Substitutions in a minibinder against a DUF4326 domain-containing protein

The target is a DUF4326 domain-containing protein from Actinomycetes.

Target sequence: MAAPTRYQRSRRKGHHVPAGVTYVGRPTKWANPFGKQELRPRFGDGWREEAGRRFHRMIAERRAGDPSERGSAYPSDEEIRAELVGLDLSCWCPIPKKGEPDWCHAAALISIANDIDDPTLR

Starting binder: QSLYEKVEEFIELVKEEDYKGAYEIYKKGISEKNMDKIIDLAAMLSGEIEASDEEIEELIEKILSQ

This is the structural model for those sequences.
């Protein structure tokens, strides 16, 4: 079976996410706890990638037995699997160029929910 | 609590980066038919997507007119 797909939510006219895709951004409980207001001052236009990298690191540290405060507060791997398995997910992040990794937290959630090996989560 | 009061509280919580509080208002359902608008509003207020003050006000007015 093909893995679930990550979609970009957009307000651009004529652009929309297919029906049935689950949104995982703010204000849902699935939102990336690292955001623009915290990161833009230091990382500028790179803040989205940094937010995604921090999300992946947060999960990896939690899996290694050393969760941060945000990692402890975020829904567990078990909860992610129980609620998101098999679902296509959307967030606002641009879709990466072909062959490049997807740093969006939604891609991490797909990997977690579906037990897909993702080196960035190790 | 009126829809207007819920939306004002939601806006304040998002601006204060109290996303847990904003989620509680979202979860209690400002309105199921407004869910896409609430999602867009949260992204605009948090700066995750670009929006002018006019665009934000227009969205708020659409939410409140429901």
């Amino acid at each position: 079976m093909a893995a679930p797909t990550r979609y970009q939510r957009s307000r651009r006219k004529g652009h929309h996410v297919p029906a049935g895709v689950t949104y995982v951004g703010r204000p849902t409980k699935w939102a990336n706890p690292f955001g623009k207001q915290e990161l833009r001052p230091r990382f500028g236009d790179g803040w989205r990638e940094e937010a995604g990298r921090r999300f992946h690191r947060m999960i990896a540290e939690r899996r290694a037995g050393d969760p941060s405060e945000r990692g402890s507060a975020y829904p567990s791997d078990e909860e992610i699997r129980a609620e998101l398995v098999g679902l296509d997910l959307s967030c606002w992040c641009p879709i990466p160029k072909k062959g490049e990794p997807d740093w969006c937290h939604a891609a991490a959630l797909i990997s977690i929910a579906n037990d897909i090996d993702d080196p960035t989560l190790r | 609590q009126s829809l207007y009061e819920k939306v004002e509280e939601f806006i304040e919580l998002v601006k204060e980066e109290d996303y847990k509080g904003a989620y509680e208002i979202y979860k209690k359902g400002i309105s199921e038919k407004n869910m896409d608008k609430i999602i867009d509003l949260a992204a605009m207020l948090s700066g995750e997507i670009e929006a002018s003050d006019e665009e934000i006000e227009e969205l708020i007015e659409k939410i409140l007119s429901q």

All structures and binding outcomes here are computational estimates, and none has been measured.

1. p.Ala43Ser/p.Leu45Ala, in binder helix 3. Ala43 rests against target Trp92, and Leu45 grazes target Gln37. Following these substitutions, the binder is predicted to bind less tightly than the starting design, which remains the running best. Ser43 adds hydrogen bonds to target Tyr23 and Trp92, while Ala45 makes no lasting contact. The binder's own Tyr23 loses its packing against target Pro27, Thr28 and Lys29, which may outweigh the new bonds.

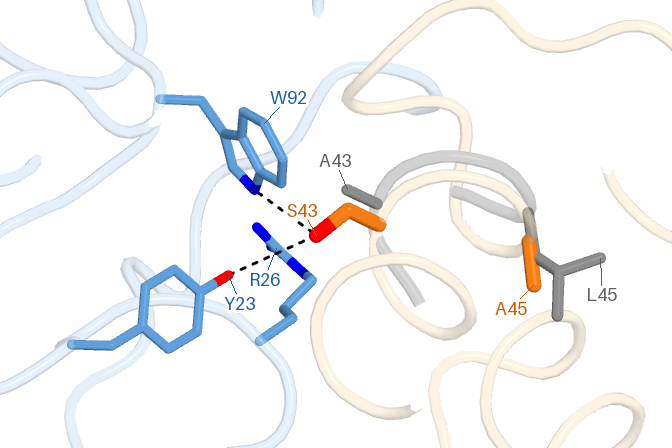
p.Ala43Ser/p.Leu45Ala with target Tyr23, Arg26 and Trp92; old side chains are gray, new ones orange and target residues blue. Each close-up shows one of several predicted models, with close polar atoms joined by dashes; the text counts only contacts that most of the models share.

2. p.Lys15His/p.Tyr26Trp/p.Ile49Leu. Lys15 in helix 1 brushes target Gln37, Tyr26 in helix 2 lies against target Pro27 and Thr28, and loop residue Ile49 meets target Arg11 and Trp92. With these in place, the binder plausibly binds much worse than the running best. Leu49 keeps both partners, but His15 and Trp26 find none. The larger indole may not fit where the tyrosine ring sits.

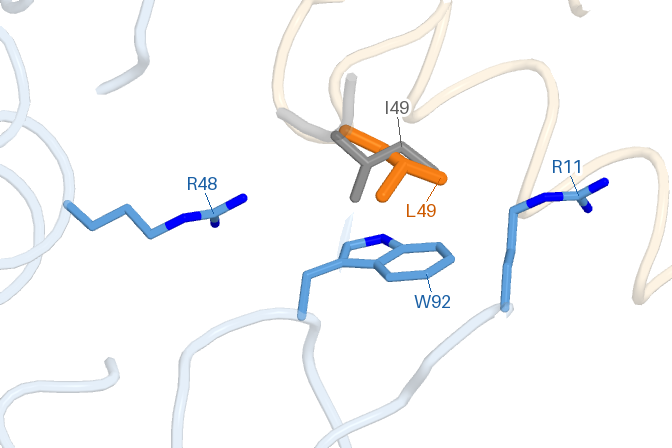
p.Ile49Leu with target Arg11, Arg48 and Trp92.

3. p.Phe10Ala/p.Glu17Gln. Phe10 in helix 1 contacts target Pro27, and Glu17 in the following loop contacts target Gln37. The pair weakens predicted binding and is dropped. Neither new residue holds on to the target, and binder Tyr23 and Tyr26 also lose part of their packing. Removing the phenyl ring may loosen the aromatic cluster around target Pro27.

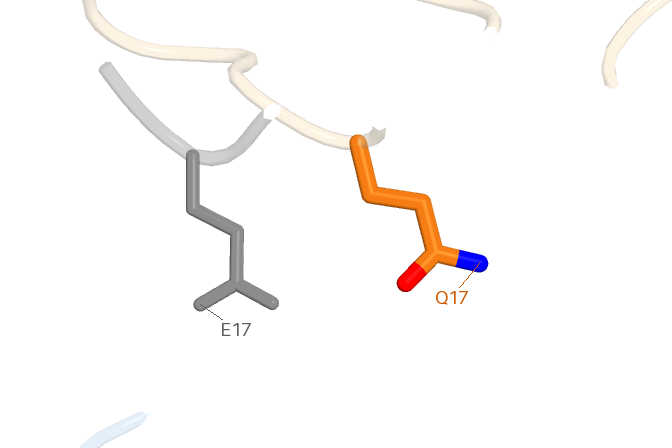
p.Glu17Gln, with the old binder laid onto the new pose and no target residue near enough to draw.

4. p.Lys15Tyr/p.Leu45Ile. Both original residues only skim target Gln37. In summary, this mutant is a large predicted setback. Neither replacement touches the target steadily, and such small contact changes do not explain the result. A β-branched isoleucine could strain helix 3, though that is conjecture.

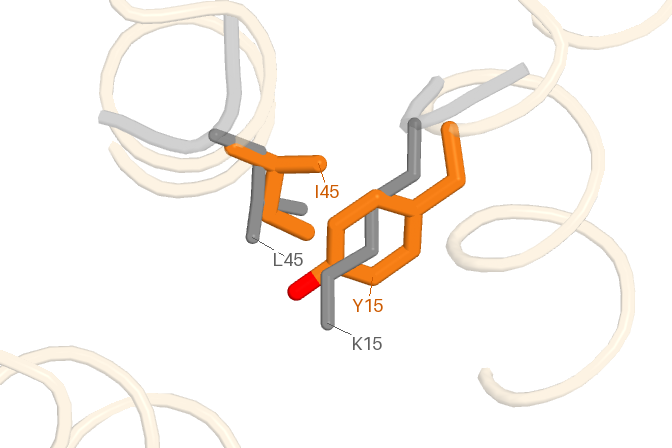
p.Leu45Ile and p.Lys15Tyr, with no target residue near enough to draw.

5. p.Phe10Leu/p.Tyr19Phe/p.Asp40Glu. Phe10 meets target Pro27, Tyr19 in helix 2 leans on target Arg26, and Asp40 in helix 3 forms salt bridges with target Arg9 and Arg11. On this prediction, the substitutions would make binding weaker. Leu10 loses the proline and Phe19 only grazes it. Glu40 keeps the Arg11 bridge and reaches target Trp92, but gives up Arg9. Binder Glu48 also loses its salt bridge to target Arg48, so the cost may be spread over several sites.

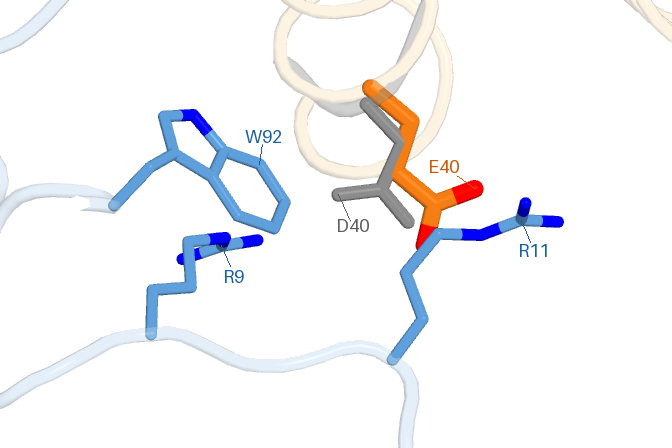
p.Asp40Glu with target Arg9, Arg11 and Trp92.

6. p.Tyr23Leu/p.Asp40Ser. Binder Tyr23 in helix 2 covers target Pro27, Thr28 and Lys29, while Asp40 pairs with target Arg9 and Arg11. Following this change, the binder is expected to bind far less tightly. Both smaller side chains make only glancing contact, and binder Tyr26 lets go of target Pro27 and Thr28. Thinning two separate patches at once probably accounts for the drop.

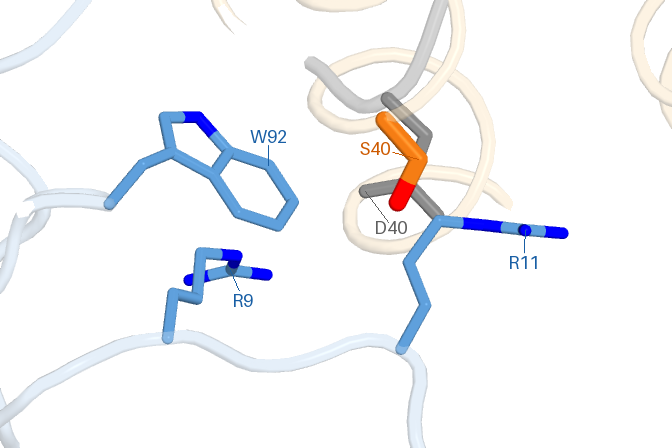
p.Asp40Ser with target Arg9, Arg11 and Trp92.

7. p.Phe10Met/p.Glu48Tyr. Phe10 touches target Pro27. Loop residue Glu48 bridges target Arg26 and Arg48, makes a backbone hydrogen bond with the latter, and lies against target Trp47 and Trp92. This mutant plausibly binds much worse. Met10 retains the proline, and Tyr48 keeps the tryptophan packing and backbone bond while hydrogen bonding to Arg26. Both salt bridges disappear, however, suggesting that a neutral ring serves this basic site less well than a carboxylate.

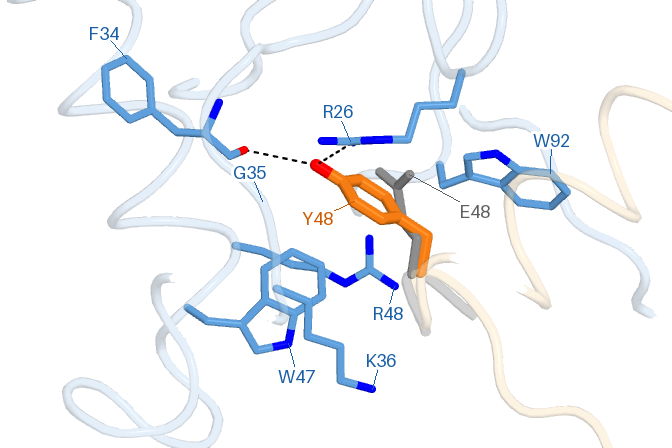
p.Glu48Tyr with target Arg26, Trp47, Arg48, Trp92 and nearby residues.

8. p.Lys6Leu/p.Ala22Ser/p.Gly29Ile. Lys6 is in helix 1, Ala22 and Gly29 are in helix 2, and none has a lasting target contact. The combination strengthens predicted binding and becomes the running best. Ser22 brushes target Pro27, while Leu6 and Ile29 stay off the interface. Binder Glu17 gains a hydrogen bond to the backbone of target Gln37, and binder Glu48 loses its bridge to target Arg26. The contacts explain little; the added hydrophobic side chains may steady the binder's own helices.

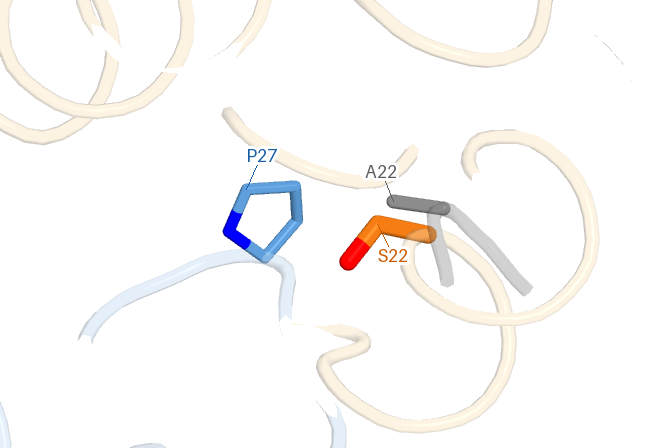
p.Ala22Ser with target Pro27.

9. p.Ile39Trp/p.Glu61Gln. Ile39 in helix 3 sits against target Arg9 and Tyr23, and Glu61 in helix 4 has no steady partner on the target. The pair amounts to a predicted improvement and is carried forward. Trp39 keeps both partners, and Gln61 stays clear. Binder Ile38 now reaches target Pro27, Asp40 reaches target Trp92, and Glu48 regains target Arg26. A broad indole suits arginine and tyrosine neighbors and may fill this site better, although its effect is not isolated.

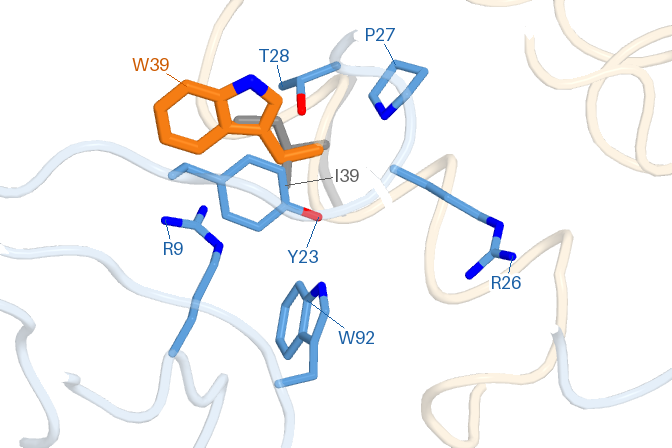
p.Ile39Trp with target Arg9, Tyr23, Pro27, Trp92 and nearby residues.

10. p.Phe10Leu/p.Asp40Tyr/p.Glu50Asn. Phe10 contacts target Pro27, Asp40 bridges target Arg9 and Arg11 and touches target Trp92, and loop residue Glu50 pairs with target Lys36. On this prediction, binding would be about the same, so the running best stands. Leu10 holds the proline this time, Tyr40 lies against Arg11 and Trp92, and Asn50 grazes Arg11. The salt bridges from positions 40 and 50 go, as does the one from binder Asp36 to Arg9. Aromatic packing at position 40 may make up for the lost charge pairs.

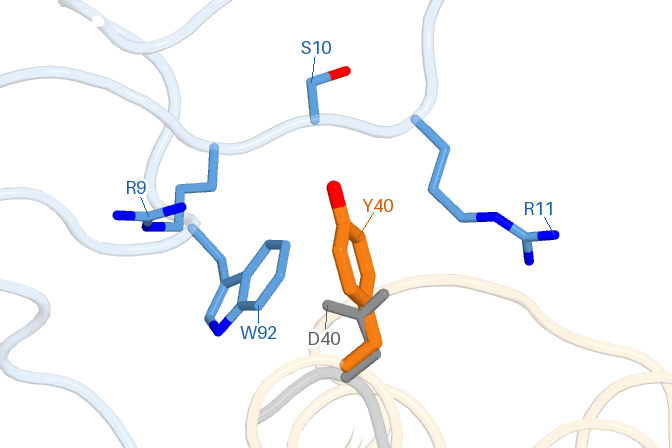
p.Asp40Tyr with target Arg9, Ser10, Arg11 and Trp92.

11. p.Ala43Ser/p.Glu48Arg. Ala43 abuts target Trp92, and Glu48 sits among target Arg26, Trp47, Arg48 and Trp92. Following these substitutions, the binder is predicted to bind far less tightly. The mutant has no reliable bound position from which to read contacts. Repulsion between the new arginine and the two target arginines is a likely cause, though Ser43 may contribute.

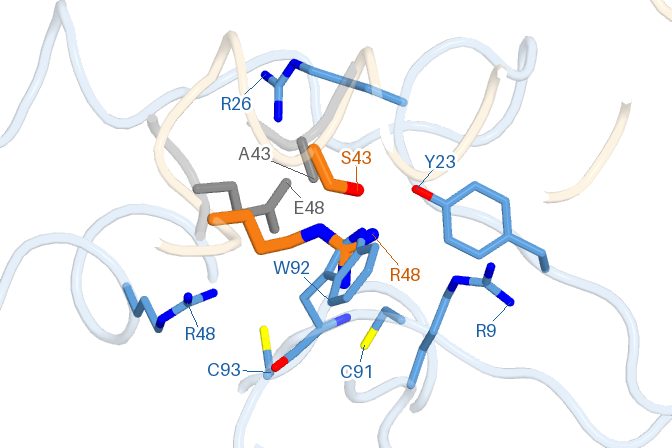
p.Glu48Arg and p.Ala43Ser laid onto the earlier design's pose, with target Tyr23, Arg26, Arg48 and Trp92 among the residues drawn.

12. p.Asp40Asn/p.Ala43Phe. Asp40 pairs with target Arg9 and Arg11, and both binder residues touch target Trp92. With these two in place, the binder plausibly binds much worse. Again its placement on the target is uncertain. Phenylalanine probably overfills the space beside Trp92, while asparagine gives up the charge without offering the broad surface of a tyrosine.

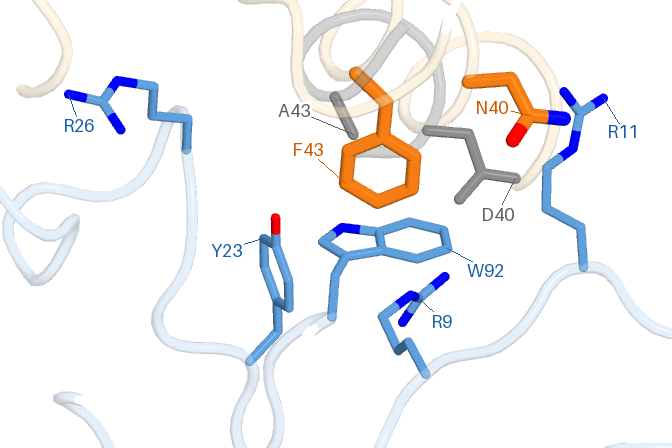
p.Ala43Phe and p.Asp40Asn with target Arg9, Arg11, Tyr23, Arg26 and Trp92.

13. p.Tyr26Val/p.Asp36Glu. Tyr26 spans target Pro27 and Thr28, and Asp36 in helix 3 holds target Arg9 through a salt bridge and a backbone hydrogen bond. The pair sharply weakens predicted binding. Val26 reaches only Pro27, and Glu36 keeps the bridge but not the backbone bond. Since Asp36 lost both contacts in mutant 10 at no apparent net cost, the missing tyrosine ring is the likelier cause.

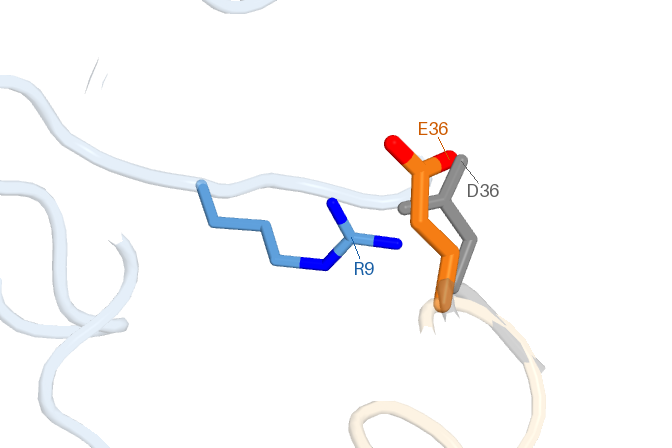
p.Asp36Glu with target Arg9.

14. p.Phe10Ile/p.Glu17Asp/p.Leu45Arg. Phe10 meets target Pro27, Glu17 touches target Gln37 and hydrogen bonds to its backbone, and Leu45 skims the same glutamine. Overall, the prediction is a setback. Ile10 keeps the proline, and Arg45 makes a backbone hydrogen bond with Gln37. Asp17 bridges target Arg26 but sits close to target Glu38, while binder Tyr19 loses Arg26. The like charges and the displaced tyrosine may outweigh the new bonds.

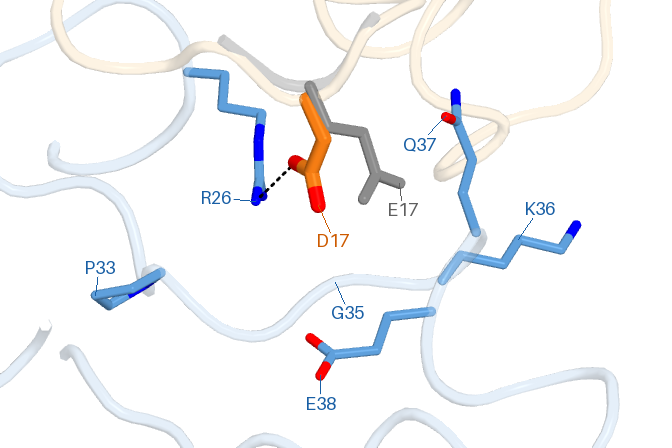
p.Glu17Asp with target Arg26, Gln37, Glu38 and nearby residues.

15. p.Tyr19Ile/p.Lys20Pro, near the start of helix 2. Tyr19 hydrogen bonds to target Arg26 and rests against it and target Pro33, while Lys20 has no lasting target contact. On this prediction, the pair would make binding stronger, and it becomes the running best. Ile19 settles against target Ala31, and Pro20 stays off the target. Binder Glu17 trades its hydrogen bond to target Gln37 for a salt bridge with Arg26, which binder Glu48 releases. The smaller isoleucine may make room for that pairing, and proline, often tolerated in a helix's first turn, may stiffen the backbone.

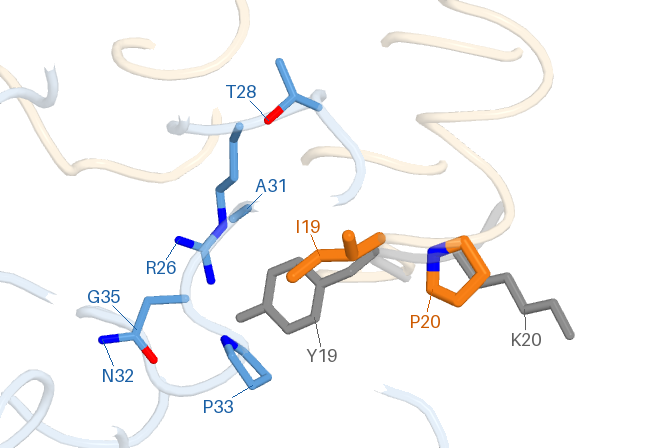
p.Tyr19Ile/p.Lys20Pro with target Arg26, Ala31, Pro33 and nearby residues.

16. p.Phe10Tyr/p.Ile19Tyr/p.Tyr26Ile. Phe10 contacts target Pro27, Ile19 contacts target Ala31, and Tyr26 covers target Pro27 and Thr28. Following these substitutions, the binder is expected to bind far less tightly. Tyr10 keeps the proline, and Tyr19 returns to target Arg26 as binder Glu17 loses its bridge there. Ile26 reaches only Pro27, and although binder Trp39 picks up Pro27 and Thr28, this apparently does not compensate. The changes at 19 and 26 may both contribute.

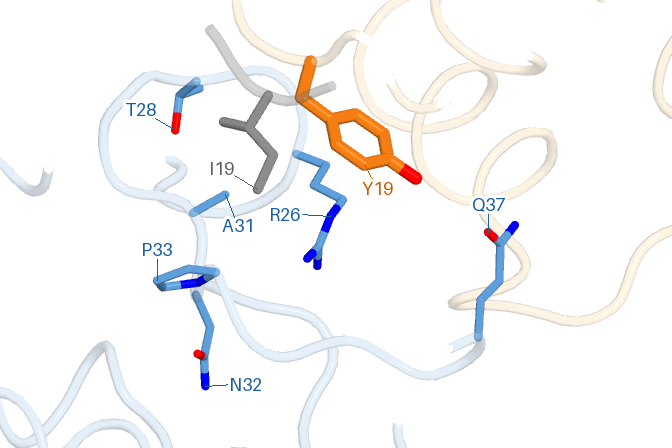
p.Ile19Tyr with target Arg26, Ala31, Pro33, Gln37 and nearby residues.

The overall best is mutant 15, carrying p.Lys6Leu/p.Tyr19Ile/p.Lys20Pro/p.Ala22Ser/p.Gly29Ile/p.Ile39Trp/p.Glu61Gln. It is predicted to bind far better than the starting design, with a confidently modelled interface.

Final binder: QSLYELVEEFIELVKEEDIPGSYEIYKKIISEKNMDKIWDLAAMLSGEIEASDEEIEELIQKILSQ

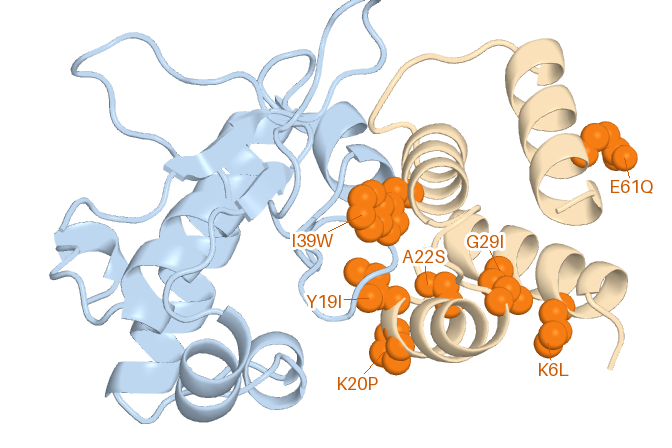
The whole final complex, with the target pale blue, the binder pale orange and side chains that differ from the start as orange spheres.

Because every mutant combines substitutions, preferences at single positions are inferences. The predictions favor aromatic cover for target Pro27, Thr28 and Lys29, supplied by binder Phe10, Tyr23 and Tyr26. Position 10 can accommodate leucine, but every mutant replacing either tyrosine fares much worse. Nearby, they favor compact Ile19 against target Ala31, alongside Pro20, with Glu17 paired to target Arg26.

Around target Trp92, the predictions favor a small nonpolar Ala43, hydrophobic Ile49, and acidic Glu48 reaching target Arg48. Target Arg9 and Arg11 are met by binder Trp39, Met44, Asp36 and Asp40, although tyrosine at 40 is tolerated in one combination, as is losing the bridge from Glu50 to target Lys36. They argue against bulk or a hydroxyl at 43, a neutral ring or positive charge at 48, and a small neutral side chain at 40. They also favor leaving Lys15 and Leu45 alone, since every mutant altering either is predicted to bind less well.